# Reading an antibody interface on a bacterial protein

The surface in question is a helix end that runs into a loop, with a second stretch of loop beside it. The target is a cytoplasmic protein from Pseudomonadota, and the sequence shown may be only one domain of it. The binder is an antibody Fv, with a heavy and a light chain.

Target sequence: MPRSVRPLWKDVKTNYKLAGTHSCSLVFPNTCAIRMSEALVAAESALLNHFKTSGKNICPHGYVRGAQDLASILRNVWGKHDLGWVTPGSKPKNITGKRGVICYMNIPGYSGQGHIDLWNKTAPVGQAYWKASPIWFWKL

Starting binder: VH: EVQLVESGGGLIQPGGSLRLSCAASGLTISKSAMSWVRQAPGKGLEWVSVINYSGKTKYADSVKGRFTISRDNSKNTLYLQMNSLRAEDTAVYYCARYEGGFDSWGQGTLVTVSS VL: DIQMTQSPSSLSASVGDRVTITCQASQDIYKNLNWYQQKPGKAPKLLIYDASNLHTGVPSRFSGSGSGTDFTFTISSLQPEDIATYYCQQGHEPPLTFGQGTRLEIK

Computed backbone of the complex, before any changes:
Amino acid sequence: MPRSVRPLWKDVKTNYKLAGTHSCSLVFPNTCAIRMSEALVAAESALLNHFKTSGKNICPHGYVRGAQDLASILRNVWGKHDLGWVTPGSKPKNITGKRGVICYMNIPGYSGQGHIDLWNKTAPVGQAYWKASPIWFWKL
Amino acid sequence: EVQLVESGGGLIQPGGSLRLSCAASGLTISKSAMSWVRQAPGKGLEWVSVINYSGKTKYADSVKGRFTISRDNSKNTLYLQMNSLRAEDTAVYYCARYEGGFDSWGQGTLVTVSS
Amino acid sequence: DIQMTQSPSSLSASVGDRVTITCQASQDIYKNLNWYQQKPGKAPKLLIYDASNLHTGVPSRFSGSGSGTDFTFTISSLQPEDIATYYCQQGHEPPLTFGQGTRLEIK
């Protein structure tokens, strides 16, 4: 599958809103996946149809509600993650210097689907969860 | 653990006003989507209003223009100002947190609107 | 506004029975459907969120399924403590509407 719908990191980052300020925030205020979905669609509008036709749960704007659900869609649309880890315990060395989308699944003590966020070279834009398993990363 | 405690219910005549309070502990109201949900005696549940943590609000059509949801973050308290009350507003009013579902509820406070 | 039609409005069943309650939305709500239990004189209690996920501490005899407009709530083996009224609720968009409720009694 070509990478035609994988947006540039800068365009995703520019559209990545703070919690509580995104379009679906009235009843989904704490949903990292909705914030990521909105940013991805703003950067690459073709992704919206992929989200709406995915069979995954979405908000009224078509944004994906769950982090693992969004990661599954991105795997289908962008292909296999560029980097992945199973409970690395701390920041893996091979993510350093890279920018992209990172998804943390099966986070210990976390009741939701996990967390999805932007990664900026050496640090998360939001939060990191290095005890998650698996962790998937796509370069943007 | 989360506790939500409503107060301010009572008997009021049609056209009157009443303010309900919901004191919260174990959660921060300013970082939650908070709602009022009501239940008329012997009837089902009816969503009334929501305020999210950015301060945006929405109301059921049946109460729009008469009810105002608000919060006081320093007191960690949710409010419902009810004006121009009608007999059909008679219900138990619940304070609830919405987190992909109403996962925390108060005990409810009864509002009776009757001549 | 999204209308939620719940059926049946009441039912009686014996301990150990499989109980099924259905809920229909007036438009596609994907999986944004929640189920609640309310015992007399008590606040509702969330059982299932997003159609099929058990809320923390909810016994495994409760389950939910469905997507789109048609949803099912199941108690696999009815227990005496399950006497209650059950509500579905769409969480897709405000107004966050509820079904009319299903009153469940034990024979």
């Amino acid at each position: 599958m070509p990478r035609s719908v994988r947006p540039l990191w800068k365009d995703v980052k520019t559209n990545y809103k703070l919690a509580g300020t995104h379009s679906c925030s009235l009843v989904f205020p704490n949903t990292c996946a909705i914030r990521m979905s909105e940013a991805l669609v703003a950067a690459e509008s073709a992704l919206l149809n992929h989200f709406k036709t995915s069979g995954k749960n979405i908000c009224p704007h078509g944004y994906v509600r769950g982090a693992q659900d969004l990661a599954s869609i991105l795997r289908n649309v962008w292909g296999k993650h560029d980097l992945g880890w199973v409970t690395p315990g701390s920041k893996p060395k091979n993510i350093t210097g890279k920018r992209g989308v990172i998804c943390y699944m099966n986070i210990p003590g976390y009741s939701g689907q996990g967390h999805i966020d932007l990664w900026n070279k050496t640090a998360p834009v939001g939060q990191a969860y290095w005890k998650a398993s698996p962790i998937w990363f796509w370069k943007l | 653990e989360v506790q939500l405690v409503e107060s301010g219910g009572g008997l009021i005549q049609p056209g009157g006003s009443l303010r309900l309070s919901c004191a919260a502990s174990g959660l921060t109201i300013s970082k939650s989507a908070m709602s009022w949900v009501r239940q008329a005696p012997g009837k089902g549940l009816e969503w009334v209003s929501v305020i999210n943590y950015s301060g945006k609000t929405k109301y059921a059509d049946s109460v729009k223009g008469r009810f105002t949801i608000s919060r006081d973050n320093s007191k960690n308290t949710l409010y419902l100002q009810m004006n121009s009350l009608r007999a059909e507003d008679t219900a138990v009013y619940y304070c609830a947190r919405y987190e992909g579902g109403f996962d925390s509820w108060g005990q409810g406070t009864l509002v009776t609107v009757s001549s | 506004d999204i209308q939620m039609t719940q059926s049946p409005s009441s039912l009686s069943a014996s301990v150990g029975d499989r109980v099924t309650i259905t809920c229909q939305a007036s438009q596609d709500i994907y999986k944004n459907l929640n189920w609640y239990q309310q015992k007399p004189g008590k606040a509702p209690k969330l059982l299932i969120y997003d159609a099929s996920n058990l809320h923390t501490g909810v016994p495994s005899r409760f389950s939910g399924s469905g997507s789109g407009t048609d949803f099912t709530f199941t108690i696999s083996s009815l227990q005496p403590e399950d006497i209650a009224t059950y509500y579905c609720q769409q969480g897709h968009e405000p107004p966050l509407t509820f079904g009319q409720g299903t009153r469940l009694e034990i024979k």

Residues are numbered sequentially along each chain shown. All structures here are modelled, and every change in binding is a prediction, not a measurement.

In the starting model, the heavy chain covers target A19, G20, S25, L26, V27, P29 and N30. Heavy N52 hydrogen-bonds to S25, and heavy Y53 packs against A19, G20 and P29. The light chain covers N57, I58, C59, P60 and R65, and also reaches L26 and V27. Its D50 forms a salt bridge with R65.

## The light chain over N57 to R65

Problem: Does light H92→Y weaken the predicted interaction between the binder and the target?

Solution: No, the interaction is predicted to tighten, and Y92 joins the current lead. This CDR-L3 residue packs on target C59 and P60 both before and after. Tyrosine's larger aromatic side chain probably suits that patch better.

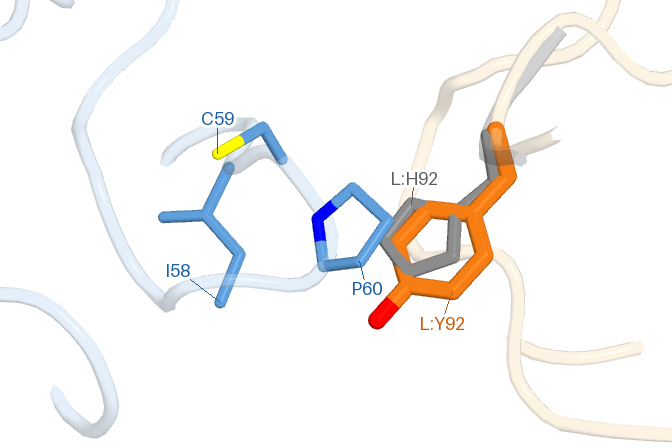
Light H92→Y beside target I58, C59 and P60, with the old side chain gray, the new one orange and the target blue. Here and below, any dashes link polar atoms that lie close in one sampled model; the text follows the consensus of the predictions, so the two can differ.

Problem: Could you give me your best estimate of whether light D50→M strengthens, weakens or preserves binding to the target?

Solution: Weakens it, by a large predicted margin, so D50 stays. In CDR-L2, D50 makes a salt bridge with target R65. The mutant has no reliable modelled placement, but methionine carries no charge to pair with arginine, which likely matters.

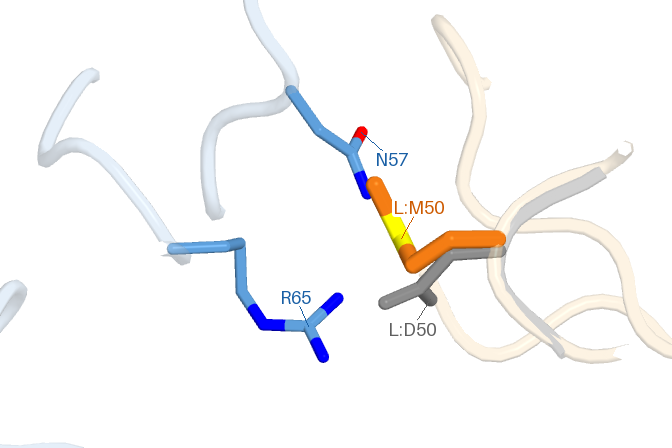
Light D50→M, laid onto the earlier design's pose, near target N57 and R65.

Problem: Would you kindly tell me whether the heavy G100→N + light K31→Y + light G91→L mutant is a predicted gain or loss for binding?

Solution: Seemingly a loss, and none of the three is kept. There are new contacts: heavy N100 (CDR-H3) hydrogen-bonds to target S111, while light Y31 (CDR-L1) adds a hydrogen bond to the backbone of G55 and packing on K56, keeping its contacts with N57. Light L91 (CDR-L3) only grazes V27. Elsewhere, heavy N52 loses its hydrogen bonds to S25, which may outweigh the gains. The trio can't be untangled.

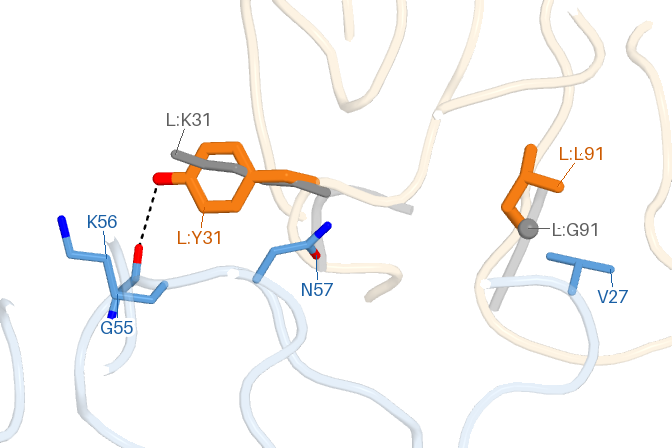
Light K31→Y and G91→L near target V27, G55, K56 and N57.

Problem: True or false: with light N32→R + G91→K + Y92→H, the binder is predicted to bind the target less well than the current lead.

Solution: True, it is predicted to bind far less well, and the lead is unchanged. N32 (CDR-L1) hydrogen-bonds to target N57 and R65 and to the backbone of I58; G91 makes only a slight contact with F28; Y92 packs on C59 and P60. The mutant's pose is too uncertain to read. Arginine at 32 would put positive charge near R65, a plausible handicap, though the three substitutions aren't separated.

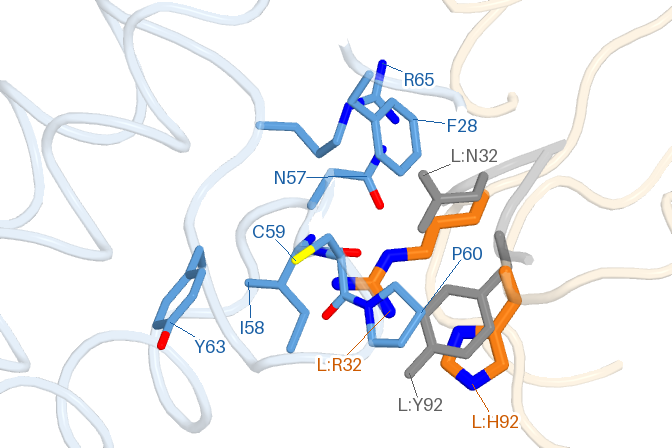
Light Y92→H and N32→R, laid onto the earlier design's pose, near target F28, N57, I58, C59, P60, Y63 and R65.

## The C59 and P60 edge

Problem: Which direction does predicted binding move with light Y92→L?

Solution: Downward, and steeply, so Y92 remains. Leucine still packs on target C59 and P60, so the local contacts don't account for the drop. The loss of the aromatic ring may be part of it; heavy A33 also loses its packing on P29.

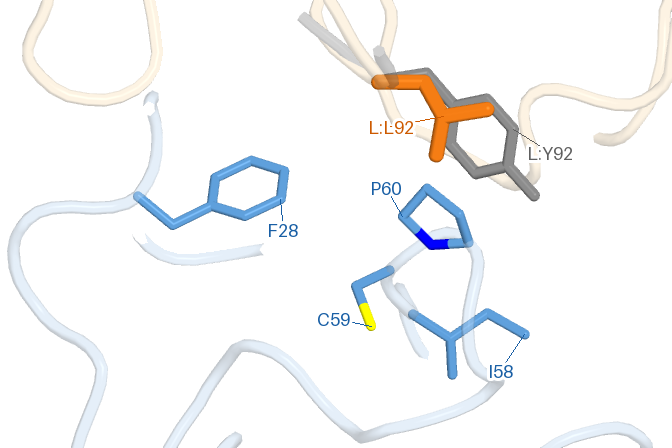
Light Y92→L near target F28, I58, C59 and P60.

Problem: Is the light Y92→E mutant predicted to bind the target more tightly than the current lead does?

Solution: No, much less tightly, and Y92 stays in place. Tyrosine's packing on target C59 and P60 has no dependable counterpart in the mutant's model. Glutamate swaps an aromatic ring for a negative charge, probably a poor match for proline.

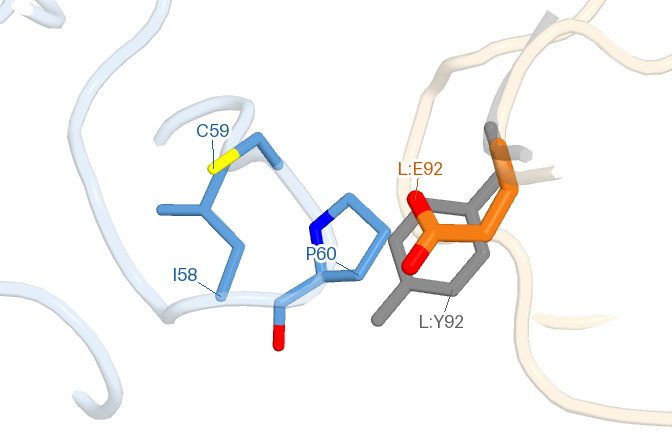
Light Y92→E, laid onto the earlier design's pose, near target I58, C59 and P60.

Problem: Does light E93→Y weaken the predicted interaction between the binder and the target?

Solution: Yes, it is predicted to weaken it greatly, and E93 is retained. This CDR-L3 residue only skims target P60 as glutamate, whereas tyrosine packs on it. That local gain doesn't explain the result. Across the interface, heavy A33 loses P29, heavy Y53 loses A19, and heavy N52 loses its hydrogen bond to the backbone of S25; these losses may contribute.

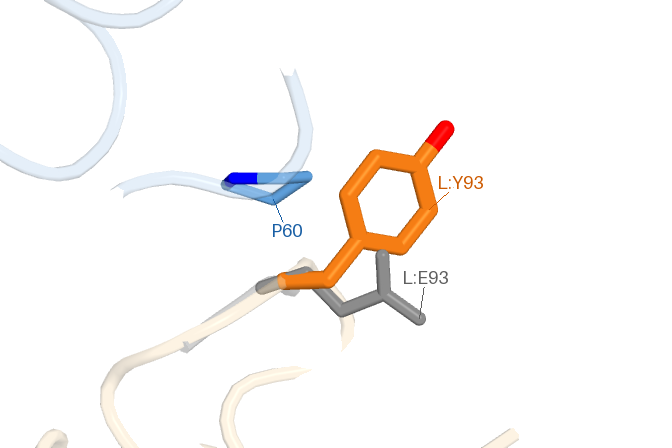
Light E93→Y near target P60.

## From I58 across to R65 and P29

Problem: Could you give me your best estimate of whether light Y30→K + K31→Y strengthens, weakens or preserves binding to the target?

Solution: Weakens it severely, by this prediction, so the lead keeps Y30 and K31. Both sit in CDR-L1: Y30 packs on target I58, while K31 packs on N57 and hydrogen-bonds to it through its own backbone. With no trustworthy pose for the mutant, the contacts offer no explanation, and the pair can't be split.

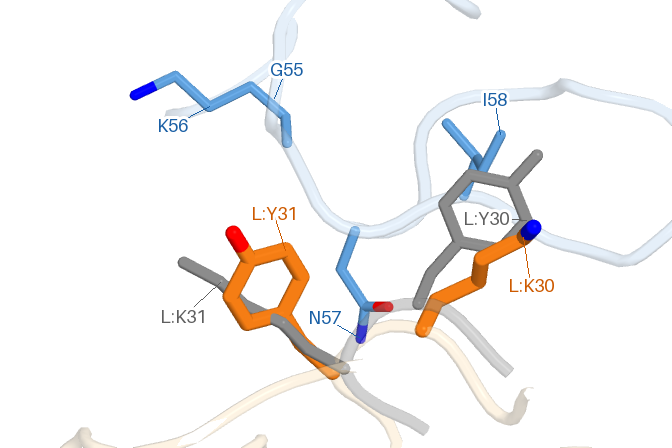
Light K31→Y and Y30→K near target G55, K56, N57 and I58.

Problem: Would you kindly tell me whether the light D50→N mutant is a predicted gain or loss for binding?

Solution: Seemingly a heavy loss, and D50 is kept. Asparagine still hydrogen-bonds to target R65, but the salt bridge is gone. Asparagine is close to aspartate in size yet neutral, so the missing negative charge is the likely problem. Heavy A33 also loses its packing on P29.

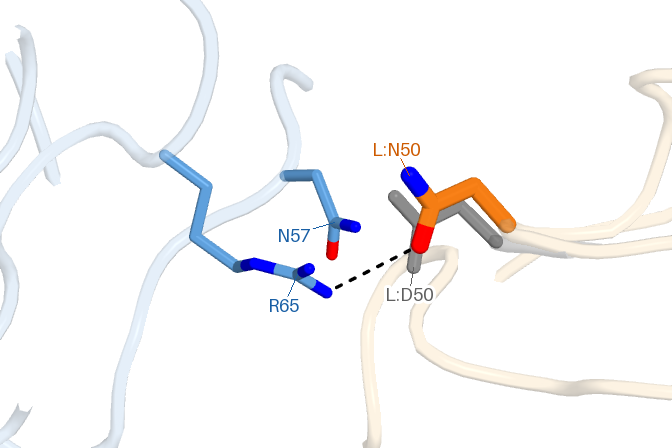
Light D50→N near target N57 and R65.

Problem: True or false: with heavy A33→F + light Y92→P, the binder is predicted to bind the target less well than the current lead.

Solution: True, it is predicted to bind far less well, and neither substitution is adopted. Heavy A33 (CDR-H1) packs on target P29, and light Y92 packs on C59 and P60. The mutant's model is too unsure to show what replaces them. Phenylalanine is much bulkier than alanine, and proline lacks tyrosine's aromatic ring; either change could be to blame.

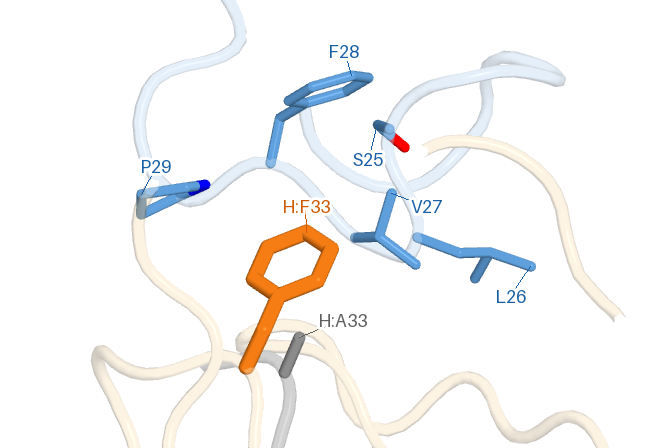
Heavy A33→F near target S25, L26, V27, F28 and P29.

Problem: Which direction does predicted binding move with light D50→F?

Solution: Sharply downward, so aspartate holds its place. Its salt bridge with target R65 can't be made by phenylalanine, which is uncharged and bulkier. The mutant's own contacts can't be read with confidence, but lost charge is again a reasonable inference.

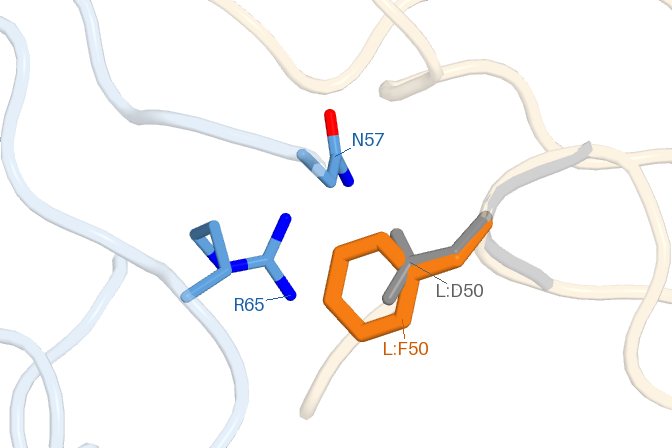
Light D50→F, laid onto the earlier design's pose, near target N57 and R65.

## From L26 to F28, and back to N57

Problem: Is the light G91→L + P94→L mutant predicted to bind the target more tightly than the current lead does?

Solution: Yes, more tightly, and both leucines enter the lead. In CDR-L3, G91 barely meets target F28, whereas L91 packs on it; position 94 packs on L26 and V27 before and after. Heavy Y98 gains packing on P29 and a hydrogen bond to the backbone of V27, although light L96 loses V27. Added nonpolar surface against F28 may help, but the pair isn't separated.

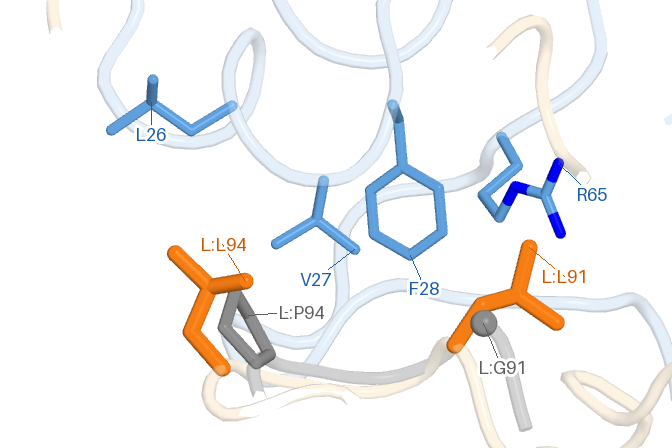
Light P94→L and G91→L near target L26, V27, F28 and R65.

Problem: Does light N32→L weaken the predicted interaction between the binder and the target?

Solution: Yes, a large weakening is predicted, and N32 stays. In this lead it packs on target F28 and hydrogen-bonds to N57, R65 and the backbone of I58. The mutant's placement is unclear, but leucine's side chain can't hydrogen-bond, a likely cost.

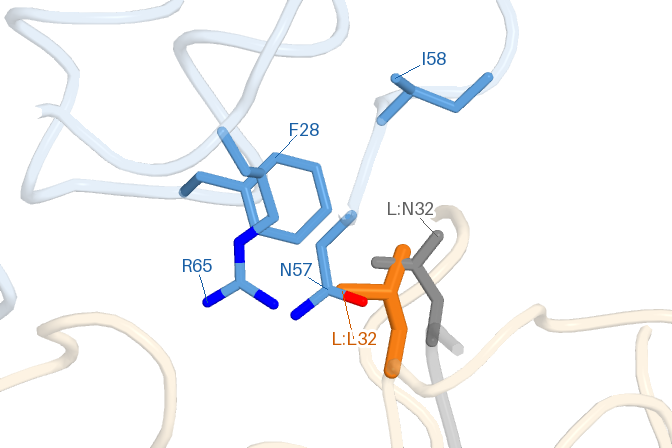
Light N32→L near target F28, N57, I58 and R65.

Problem: Could you give me your best estimate of whether light N32→F strengthens, weakens or preserves binding to the target?

Solution: Weakens it markedly, by this prediction, so asparagine is kept. Phenylalanine also lacks the polar group that lets N32 hydrogen-bond to target N57, R65 and the backbone of I58. That loss probably counts, though the mutant's pose is not reliable.

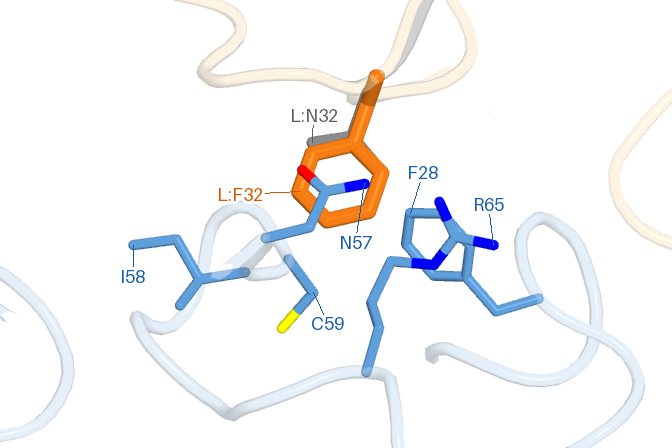
Light N32→F, laid onto the earlier design's pose, near target F28, N57, I58, C59 and R65.

Problem: Would you kindly tell me whether the heavy G100→N + light Y30→K + light K31→Y mutant is a predicted gain or loss for binding?

Solution: Seemingly a gain, and all three join the lead. Light K30 still packs on target I58, and Y31 keeps both its packing on N57 and its backbone hydrogen bond there. Heavy N100 merely brushes R65, where G100 brushed P29. Two heavy-chain contacts disappear, so the contacts don't explain the improvement. The light-chain pair did badly earlier, but without N100, L91 and L94; which of these matters is unknown.

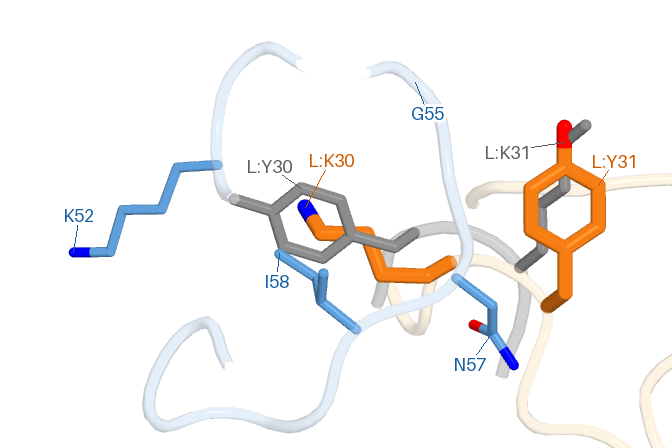
Light Y30→K and K31→Y near target K52, G55, N57 and I58.

Problem: True or false: with heavy V50→E + heavy Y98→M + light D50→E, the binder is predicted to bind the target less well than the current lead.

Solution: True, it is predicted to bind far less well, and all three are dropped. Heavy V50 (CDR-H2) lightly touches target L26; heavy Y98 packs on V27 and P29 and hydrogen-bonds to the backbone of V27; light D50 pairs with R65. No clear pose emerges for the mutant. Glutamate at heavy 50 would bring charge near nonpolar L26, one possible cause, but light D50→E is not tested alone.

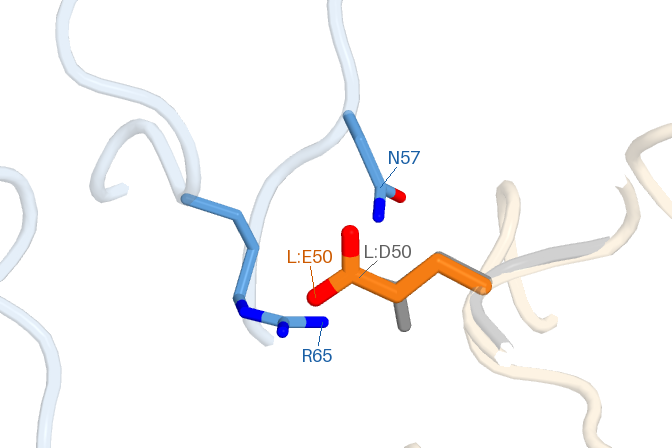
Light D50→E, laid onto the earlier design's pose, near target N57 and R65.

## The whole interface

The best design overall carries heavy G100→N and light Y30→K, K31→Y, G91→L, H92→Y and P94→L. Its binding is predicted to be far better than the starting design's.

Final binder: VH: EVQLVESGGGLIQPGGSLRLSCAASGLTISKSAMSWVRQAPGKGLEWVSVINYSGKTKYADSVKGRFTISRDNSKNTLYLQMNSLRAEDTAVYYCARYENGFDSWGQGTLVTVSS VL: DIQMTQSPSSLSASVGDRVTITCQASQDIKYNLNWYQQKPGKAPKLLIYDASNLHTGVPSRFSGSGSGTDFTFTISSLQPEDIATYYCQQLYELPLTFGQGTRLEIK

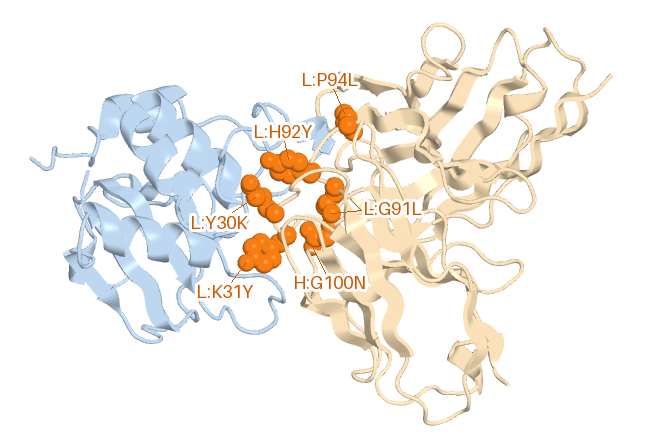
The whole final complex, target pale blue and binder pale orange, with side chains that differ from the start as orange spheres.

## What this target wants from a binder

The predictions favor a negative charge at light 50, facing target R65. Neutral M, N and F all fare far worse there; glutamate remains unresolved, having been tried only alongside two heavy-chain changes. Light 32 favors asparagine, a small polar side chain that hydrogen-bonds around N57, I58 and R65. Leucine and phenylalanine are best avoided, and arginine did poorly in a trio.

At light 92, tyrosine is favored over histidine, leucine and glutamate against C59 and P60. Proline there is untested alone. Light E93 is better left than turned into tyrosine, even though tyrosine gains contact.

Leucines at light 91 and 94 are favored as a pair against L26, V27 and F28, with their separate shares unknown. Light K30 and Y31 are favored only in the final setting, together with heavy N100, so they shouldn't be treated as portable improvements.

On the heavy chain, N52, Y53, S54, Y98 and E99 hold the S25 to N30 side and G20 in the final model, mostly through polar and aromatic side chains. Keeping them is sensible, but their individual worth is largely untested. A33→F, V50→E and Y98→M appear only in losing combinations, which is reason for caution rather than a verdict on any one of them.